A phenylalanine on a loop of the target, an N-acetyltransferase domain-containing protein from Actinomycetes, lay where both helices of a 70-residue minibinder could reach it. Every complex described here was a predicted structure, and every effect on binding was computed from its interface rather than measured.

Target sequence: MLIREATTADWPGIWAVLEPIIRAGETYTFPRDAHQDTIRTAWMPADAAVSENDAATPARPTRTFVVTEETGGTSAPMIVASAQLHPNFPGAGSHIANASFAVHPDHEGKGYGRLLAHHVLNAAFADDYAAMVFNAVVESNTGAVYLWESLGFGIMTTIPGAFLHPVLGPVGLHTMYKALHA

Starting binder sequence: SDDETLFGLTLDEFRQMQEQMAQQYQEFLEMFRRIENYGEPNVDLDSPEMKRKRKLYILMLRFFGGGNLR

Structure prediction before any mutation:
Amino acid sequence: MLIREATTADWPGIWAVLEPIIRAGETYTFPRDAHQDTIRTAWMPADAAVSENDAATPARPTRTFVVTEETGGTSAPMIVASAQLHPNFPGAGSHIANASFAVHPDHEGKGYGRLLAHHVLNAAFADDYAAMVFNAVVESNTGAVYLWESLGFGIMTTIPGAFLHPVLGPVGLHTMYKALHA
Amino acid sequence: SDDETLFGLTLDEFRQMQEQMAQQYQEFLEMFRRIENYGEPNVDLDSPEMKRKRKLYILMLRFFGGGNLR
Repeated sequence: MLIREATTADWPGIWAVLEPIIRAGETYTFPRDAHQDTIRTAWMPADAAVSENDAATPARPTRTFVVTEETGGTSAPMIVASAQLHPNFPGAGSHIANASFAVHPDHEGKGYGRLLAHHVLNAAFADDYAAMVFNAVVESNTGAVYLWESLGFGIMTTIPGAFLHPVLGPVGLHTMYKALHA
Repeated sequence: SDDETLFGLTLDEFRQMQEQMAQQYQEFLEMFRRIENYGEPNVDLDSPEMKRKRKLYILMLRFFGGGNLR
């Protein structure tokens, strides 16, 4: 398997990862019925690091990553996971990172989530972000909460009942934070 | 880095900012869901105002989408 920067040609494979997760509505704050184009714009914005001869590339452009697995009997690797790294705020708040992650449901339990998390944290450190924040981690997503705590994130606050889980009903949203240079 | 604050804000100030952004996000979520799924013939999607609102909606999707991992 391989982790690399995404290109625009990767979008169909990335969408194949994202769509089942978004439609399930259990872990993301994206609308369950969101259009693919809206998600593509959020996940792979035009200012991503794909521009040729771009001398005006922002100091911290959005970076999109993919994890690929080799397919049996072919040379065309399959996209099994994706992440994006971006500033949490524009402008004066752009020194704080935010990031989103997805592993295809059929490829869970292979350690790809932790692998992507390490890669993105390393990329955020290399891009000179001071910290990483996640603004709305769904409380019932206990696998993600455990992963982030094991990587040194703390829960800063929780808004009780702020996410409507399709099975569990209202659950909380955590803000999680990690300093990168401490 | 300043260890008494988060992004130059106290925790209370940061929480207030997040709550304001969440309210704005819910308003845009409802508006853009209607536009995308049903159309809104009374809205000029090419106007500068609507383009700015869509940019802000995209930023809010990214702001609130982070850290969730299936």

That phenylalanine was target Phe89. Beyond the helices, the binder's C-terminal tail hydrogen-bonded to target Ala99, Ser100 and Trp148. Residues below belong to the binder unless marked as the target's.

Following p.Gln18Leu + p.Gly65Leu, the complex showed improved predicted binding over the start. In the first helix, position 18 traded hydrogen bonds with target Asn135 and Thr175 for packing against target Ile159. In the tail, Leu65 exchanged glycine's backbone hydrogen bond to target Ser100 for contact with target Tyr28, Phe30, Trp43 and Ser100. Added nonpolar contact may have outweighed the lost bonds, though neither leucine was tested alone. This variant became the running best.

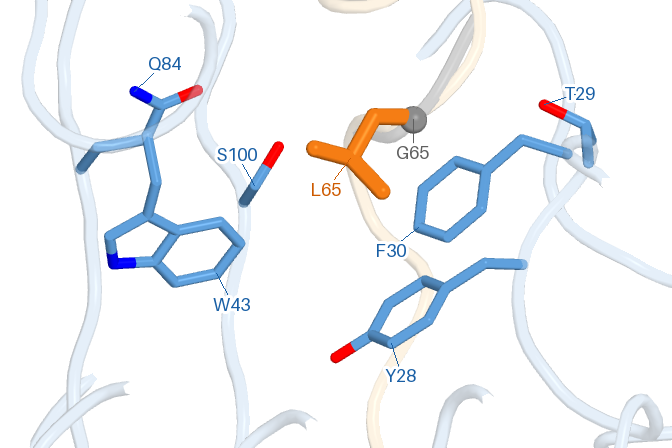
The p.Gly65Leu site, with the old residue in gray, the new in orange, and target residues including Tyr28, Phe30 and Trp43 in blue. Throughout, dashed lines are the polar contacts of just the one model drawn; some don't hold up in repeat predictions, and the text doesn't count them.

Binding was next modelled for p.Tyr25Ile + p.Arg70Ile, and the result was a loss relative to the running best. Tyr25, in the first helix, had rested on target Thr29, whereas isoleucine found no lasting partner. At the C-terminus, Ile70 engaged target Phe101 but gave up arginine's contact with target Ile21 and its salt bridge to target Glu108, which an uncharged side chain cannot form.

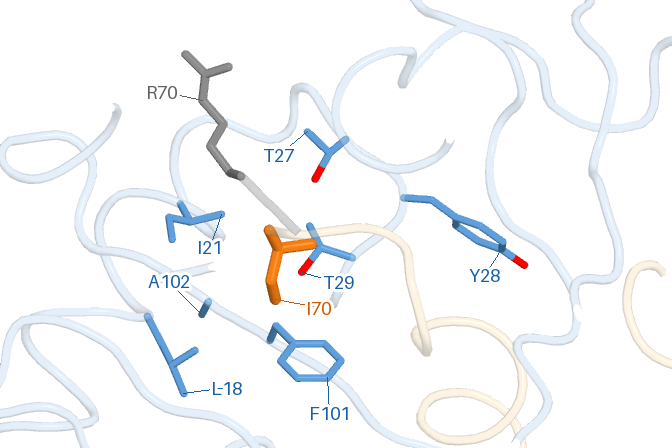
The p.Arg70Ile site with target Ile21, Phe101 and Ala102.

In the computational screen, p.Leu18Ser + p.Arg33His was predicted to weaken binding. Small, polar Ser18 lost leucine's hold on target Ile159. Farther along the first helix, His33 still lay against target Pro31 and Asp33, but the salt bridge to that aspartate became a hydrogen bond, as suits a mostly neutral side chain. Either change could have been responsible.

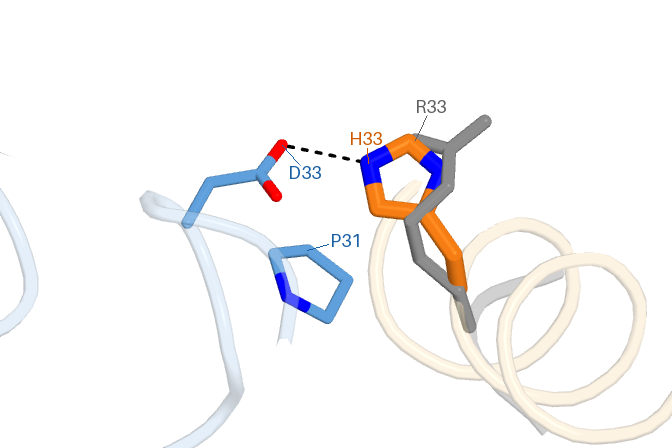
The p.Arg33His site with target Pro31 and Asp33.

Predicted binding by the p.Leu6Met + p.Tyr25Leu variant trailed that of the running best. In the N-terminal loop, Met6 kept leucine's contact with target Tyr177 and added target Met156. Leu25, like isoleucine before it, let go of target Thr29, suggesting that a shorter aliphatic side chain could not stand in for the tyrosine.

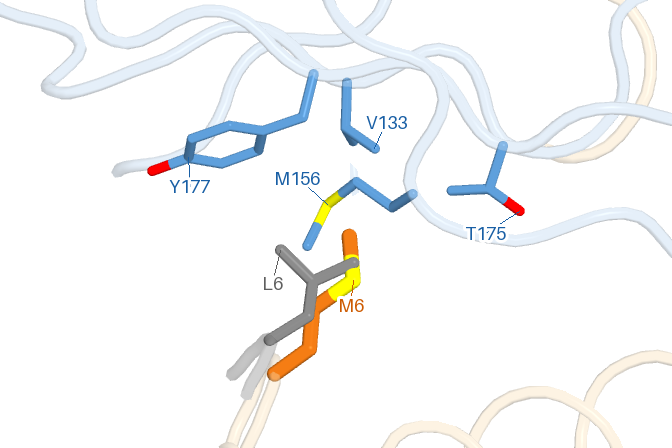
The p.Leu6Met site with target Met156 and Tyr177.

As for p.Phe64Asn + p.Leu65Glu, this binder was expected to hold the target far more loosely. It could not be placed reliably, so its new contacts were unknown. Phe64, ending the second helix, had leaned on target Ala136, while Leu65 had sat among the target's aromatic rings. Burying an amide and a negative charge there would plausibly be costly, since both prefer water.

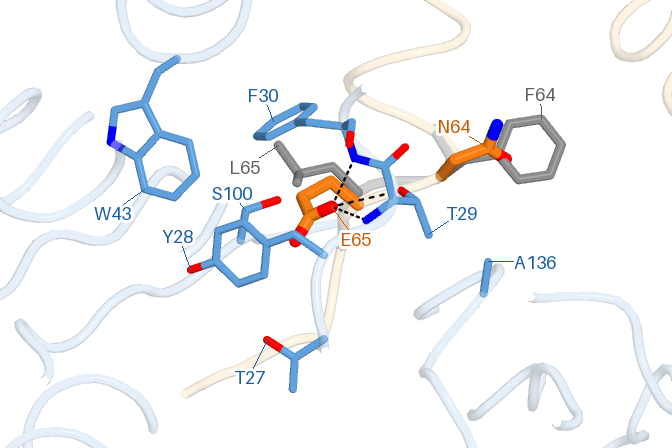
The p.Phe64Asn + p.Leu65Glu sites with target Tyr28, Phe30, Trp43 and Ala136.

Following p.Leu61Phe + p.Arg62Leu, the modelled complex was much less stable. In the second helix, Phe61 retained target Phe30 and also reached target Ile39 and Ala42. Leu62 stayed against target Ala42 and His86 and made a backbone hydrogen bond to target Asn98, but arginine's bonds to target Thr62 and the target Ala42 backbone disappeared. Those polar links may have mattered more than the extra packing, or the larger ring may have fitted poorly.

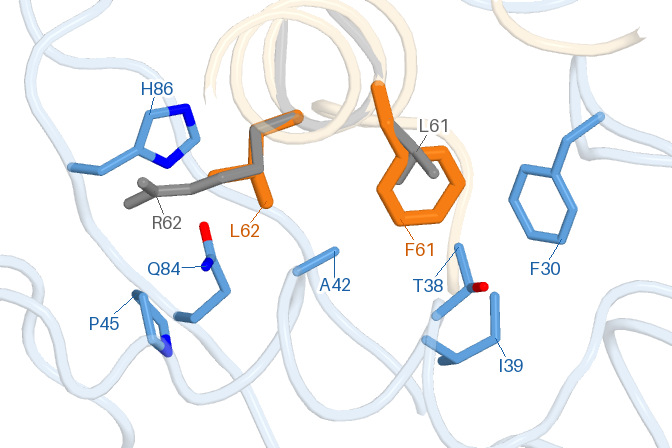
The p.Leu61Phe + p.Arg62Leu sites with target Phe30, Ile39, Ala42 and His86.

The screen predicted that p.Phe63Leu + p.Leu69Glu would weaken binding greatly, and no trustworthy arrangement emerged. From the second helix, Phe63 had nestled against target Asn88, Phe89 and Asn135, while the tail's Leu69 had met target Phe101 and Gly113. Removing an aromatic partner and putting a charge on a nonpolar patch were both plausible causes.

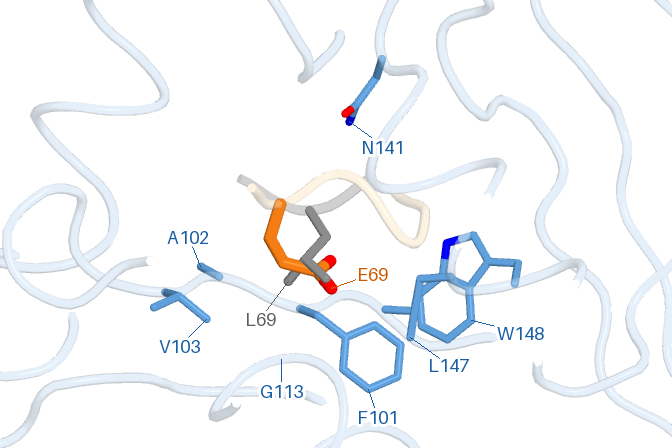
The p.Leu69Glu site with target Phe101, Val103 and Gly113.

Computed binding by the p.Tyr25Phe + p.Ile35Gly variant fell behind that of the running best. Lacking tyrosine's hydroxyl, Phe25 only grazed target Thr29. Position 35 had no persistent target contact before or after, but glycine tends to loosen helices, so the loss could not be assigned to the hydroxyl alone.

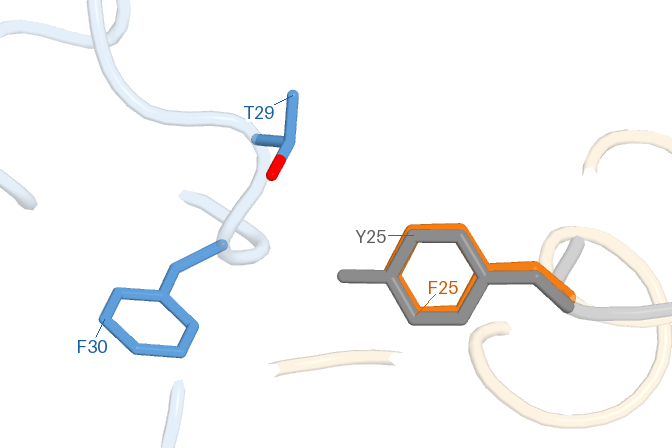
The p.Tyr25Phe site with target Thr29 and Phe30.

When binding was examined for p.Tyr25Ser + p.Leu61Met, the prediction was a large loss relative to the running best. Ser25 no longer reached target Thr29, although Met61 kept target Phe30 and added target Thr38. Leu29, Arg33 and Phe64 also lost contacts along the target loop from Thr29 to Pro31, suggesting a weaker grip on that whole segment.

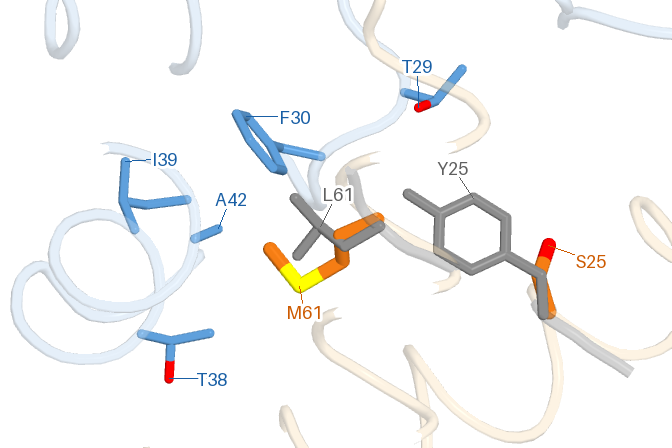
The p.Tyr25Ser + p.Leu61Met sites with target Thr29, Phe30 and Thr38.

In the screen, p.Glu19Ile + p.Glu36Arg + p.Tyr57Phe was predicted to leave binding about unchanged. Each helical position kept its packing partner: target Ile159 for Ile19, target His35 for Arg36 and target Thr38 for Phe57. The hydrogen bond from Glu36 to target Thr38 vanished without evident net cost. These mutations were not carried forward.

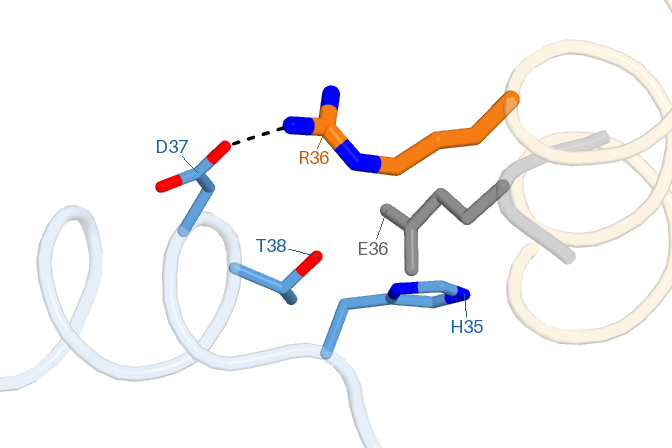
The p.Glu36Arg site with target His35, Asp37 and Thr38.

Modelled binding by the p.Tyr57Phe + p.Phe64Pro + p.Arg70Pro variant lagged far behind that of the running best, and its placement was uncertain. Phe57 had just been tolerated in other company, which cast suspicion on the prolines. Proline restricts the backbone and lacks an amide hydrogen, so it may have distorted the helix end where the Phe64 backbone had bonded to target Thr29. Nor could Pro70 supply a charge for target Glu108.

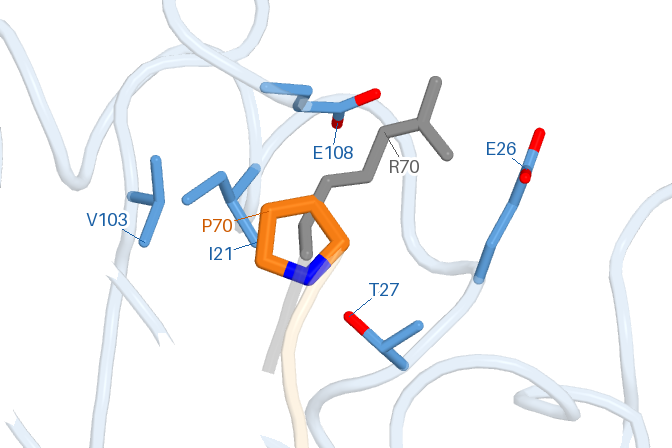
The p.Arg70Pro site with target Ile21 and Glu108.

With p.Phe7Gln + p.Glu36Ser, the binder was predicted to bind far more loosely, and no dependable structure of the complex resulted. From the N-terminal loop, Phe7 had filled a hydrophobic patch formed by target Phe89, Ile96, Val133 and Tyr177, a poor setting for glutamine. Since Glu36, beside target His35 and Thr38, had already been replaced without clear harm, losing the ring seemed the likelier cause.

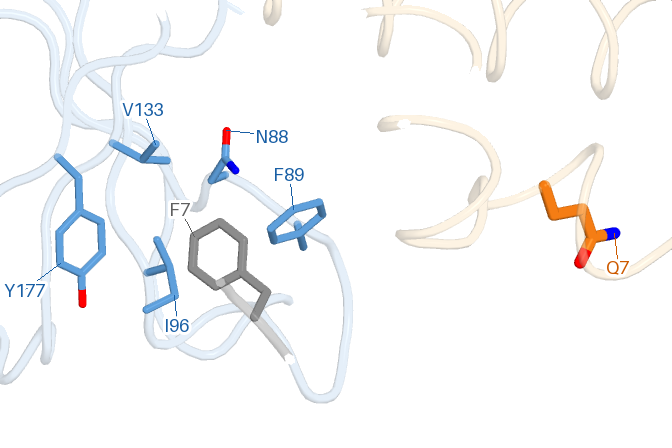
The p.Phe7Gln site, with the variant superimposed on the earlier design's pose, among target Phe89, Ile96, Val133 and Tyr177.

Following p.Phe14Asp + p.Arg54Gln, the computed complex was far less stable, and its geometry was too doubtful to read. Phe14, in the first helix, had covered target Thr175, whereas Arg54, in the second, had merely brushed target Thr38 and Thr41. Swapping a broad ring for a short, charged side chain was probably the greater disturbance.

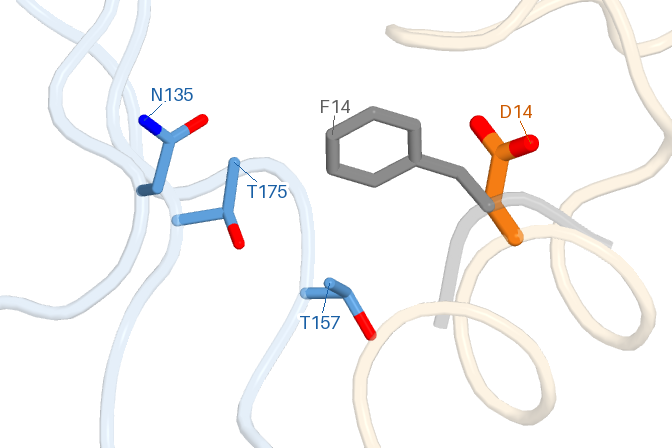
The p.Phe14Asp site with target Asn135, Thr157 and Thr175.

After p.Phe14Tyr + p.Leu59Tyr, the complex showed improved predicted binding. Tyr14 preserved the ring's contact with target Thr175 and added a hydrogen bond to target Asn135. In the second helix, where Leu59 had lacked a regular partner, Tyr59 bonded to the backbone of target Asn88 and lay against target Pro90. Tyrosine's pairing of a ring with a hydroxyl apparently suited these partly polar surfaces. Both mutations entered the running best, with their separate contributions unresolved.

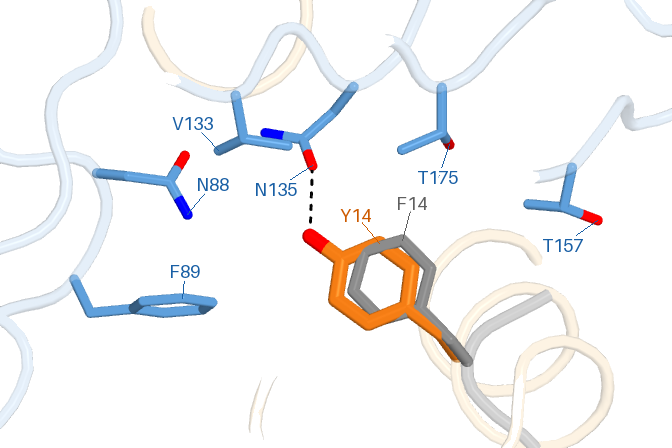
The p.Phe14Tyr site with target Phe89, Asn135 and Thr175.

Binding was then computed for p.Leu29Trp + p.Asn37Ser + p.Asn68Tyr, and the result was a loss relative to the new running best. In the first helix, Trp29 kept target Pro31 but lost target Phe30, and Ser37 dropped a hydrogen bond to target His35. In the tail, Asn68 had bonded to the backbone of target Ala136 and Val138 while touching target Thr27, Tyr28 and Val137. Tyr68 retained only the threonine and formed a backbone bond with target Phe101. The compact amide may have fitted this spot better than a bulky ring.

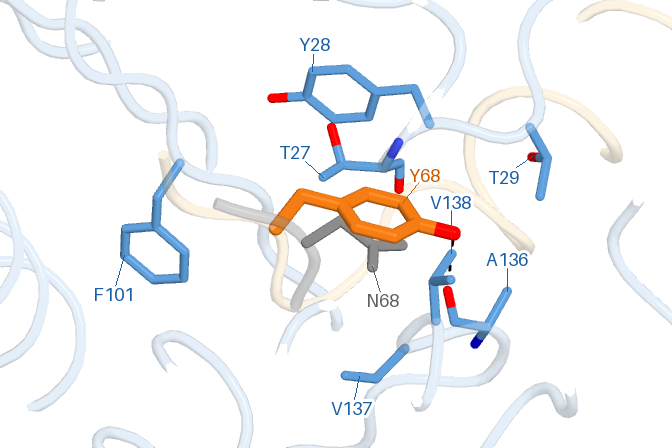
The p.Asn68Tyr site with target Thr27, Phe101, Ala136 and Val138.

Predicted binding by the p.Ala22Tyr + p.Leu65Gly + p.Leu69Ile variant surpassed that of the running best, and all three mutations were kept. Ala22 had made no lasting contact, but tyrosine reached from the first helix to target Thr29, Ala162 and Leu173. Ile69 held leucine's contacts and added the nonpolar target residues Val103 and Ala144. Gly65 surrendered the packing against the target's aromatic rings and recovered its backbone bond to target Ser100. Leucine was therefore dispensable at 65, although the other mutations may have masked a cost of removing it.

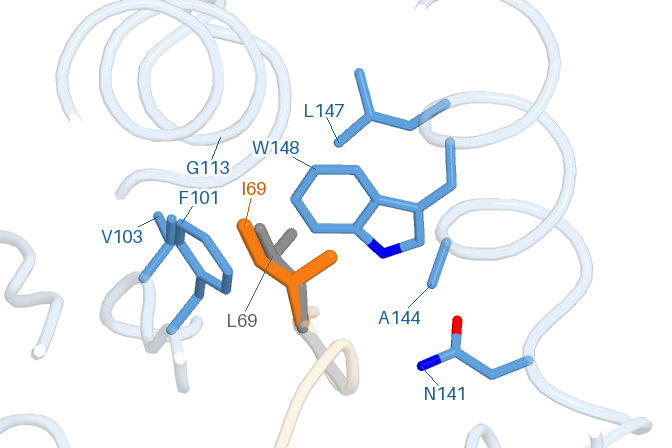
The p.Leu69Ile site with target Phe101, Val103, Gly113 and Ala144.

That last variant was the best overall, with a confidently modelled interface and predicted binding far better than the start's. It differed from the start by p.Phe14Tyr + p.Gln18Leu + p.Ala22Tyr + p.Leu59Tyr + p.Leu69Ile.

Final binder sequence: SDDETLFGLTLDEYRQMLEQMYQQYQEFLEMFRRIENYGEPNVDLDSPEMKRKRKLYIYMLRFFGGGNIR

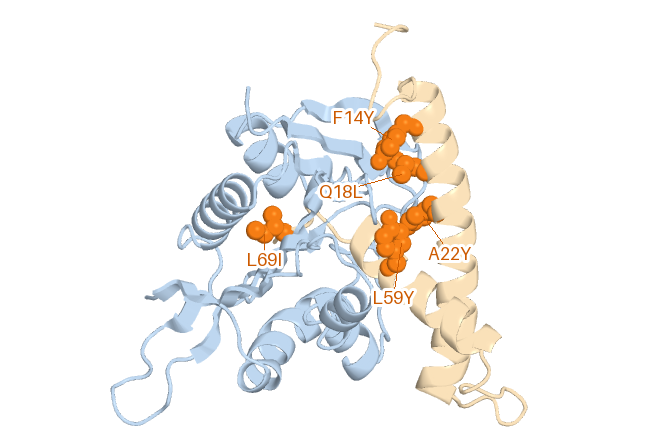
The whole final complex, with the target in pale blue, the binder in pale orange and side chains that differ from the start as orange spheres.

Because mutations always came in groups, the preferences at single positions remained inferences. In the N-terminal loop and first helix, the predictions favored phenylalanine at 7 for the hydrophobic patch around target Phe89, leucine at 18, and tyrosines at 14, 22 and 25, with Arg33 opposite target Asp33. In the second helix, they favored Tyr59 for combined packing and hydrogen bonding, Leu61 beside a hydrogen-bonding Arg62, and aromatic rings at 63 and 64. In the tail, they favored glycine or leucine at 65, asparagine at 68 to bond with the target backbone, a branched hydrophobic residue at 69, and arginine at 70 facing target Glu108. Positions 19, 36 and 57 appeared more permissive.

The predictions disfavored variants that put acidic side chains at 14, 65 or 69, polar amides at 7 or 64, or prolines at 64 and 70, as well as every variant that replaced Tyr25. Overall, they favored keeping the hydrophobic anchors and salt bridges while extending tyrosines from the helices onto nearby target surface.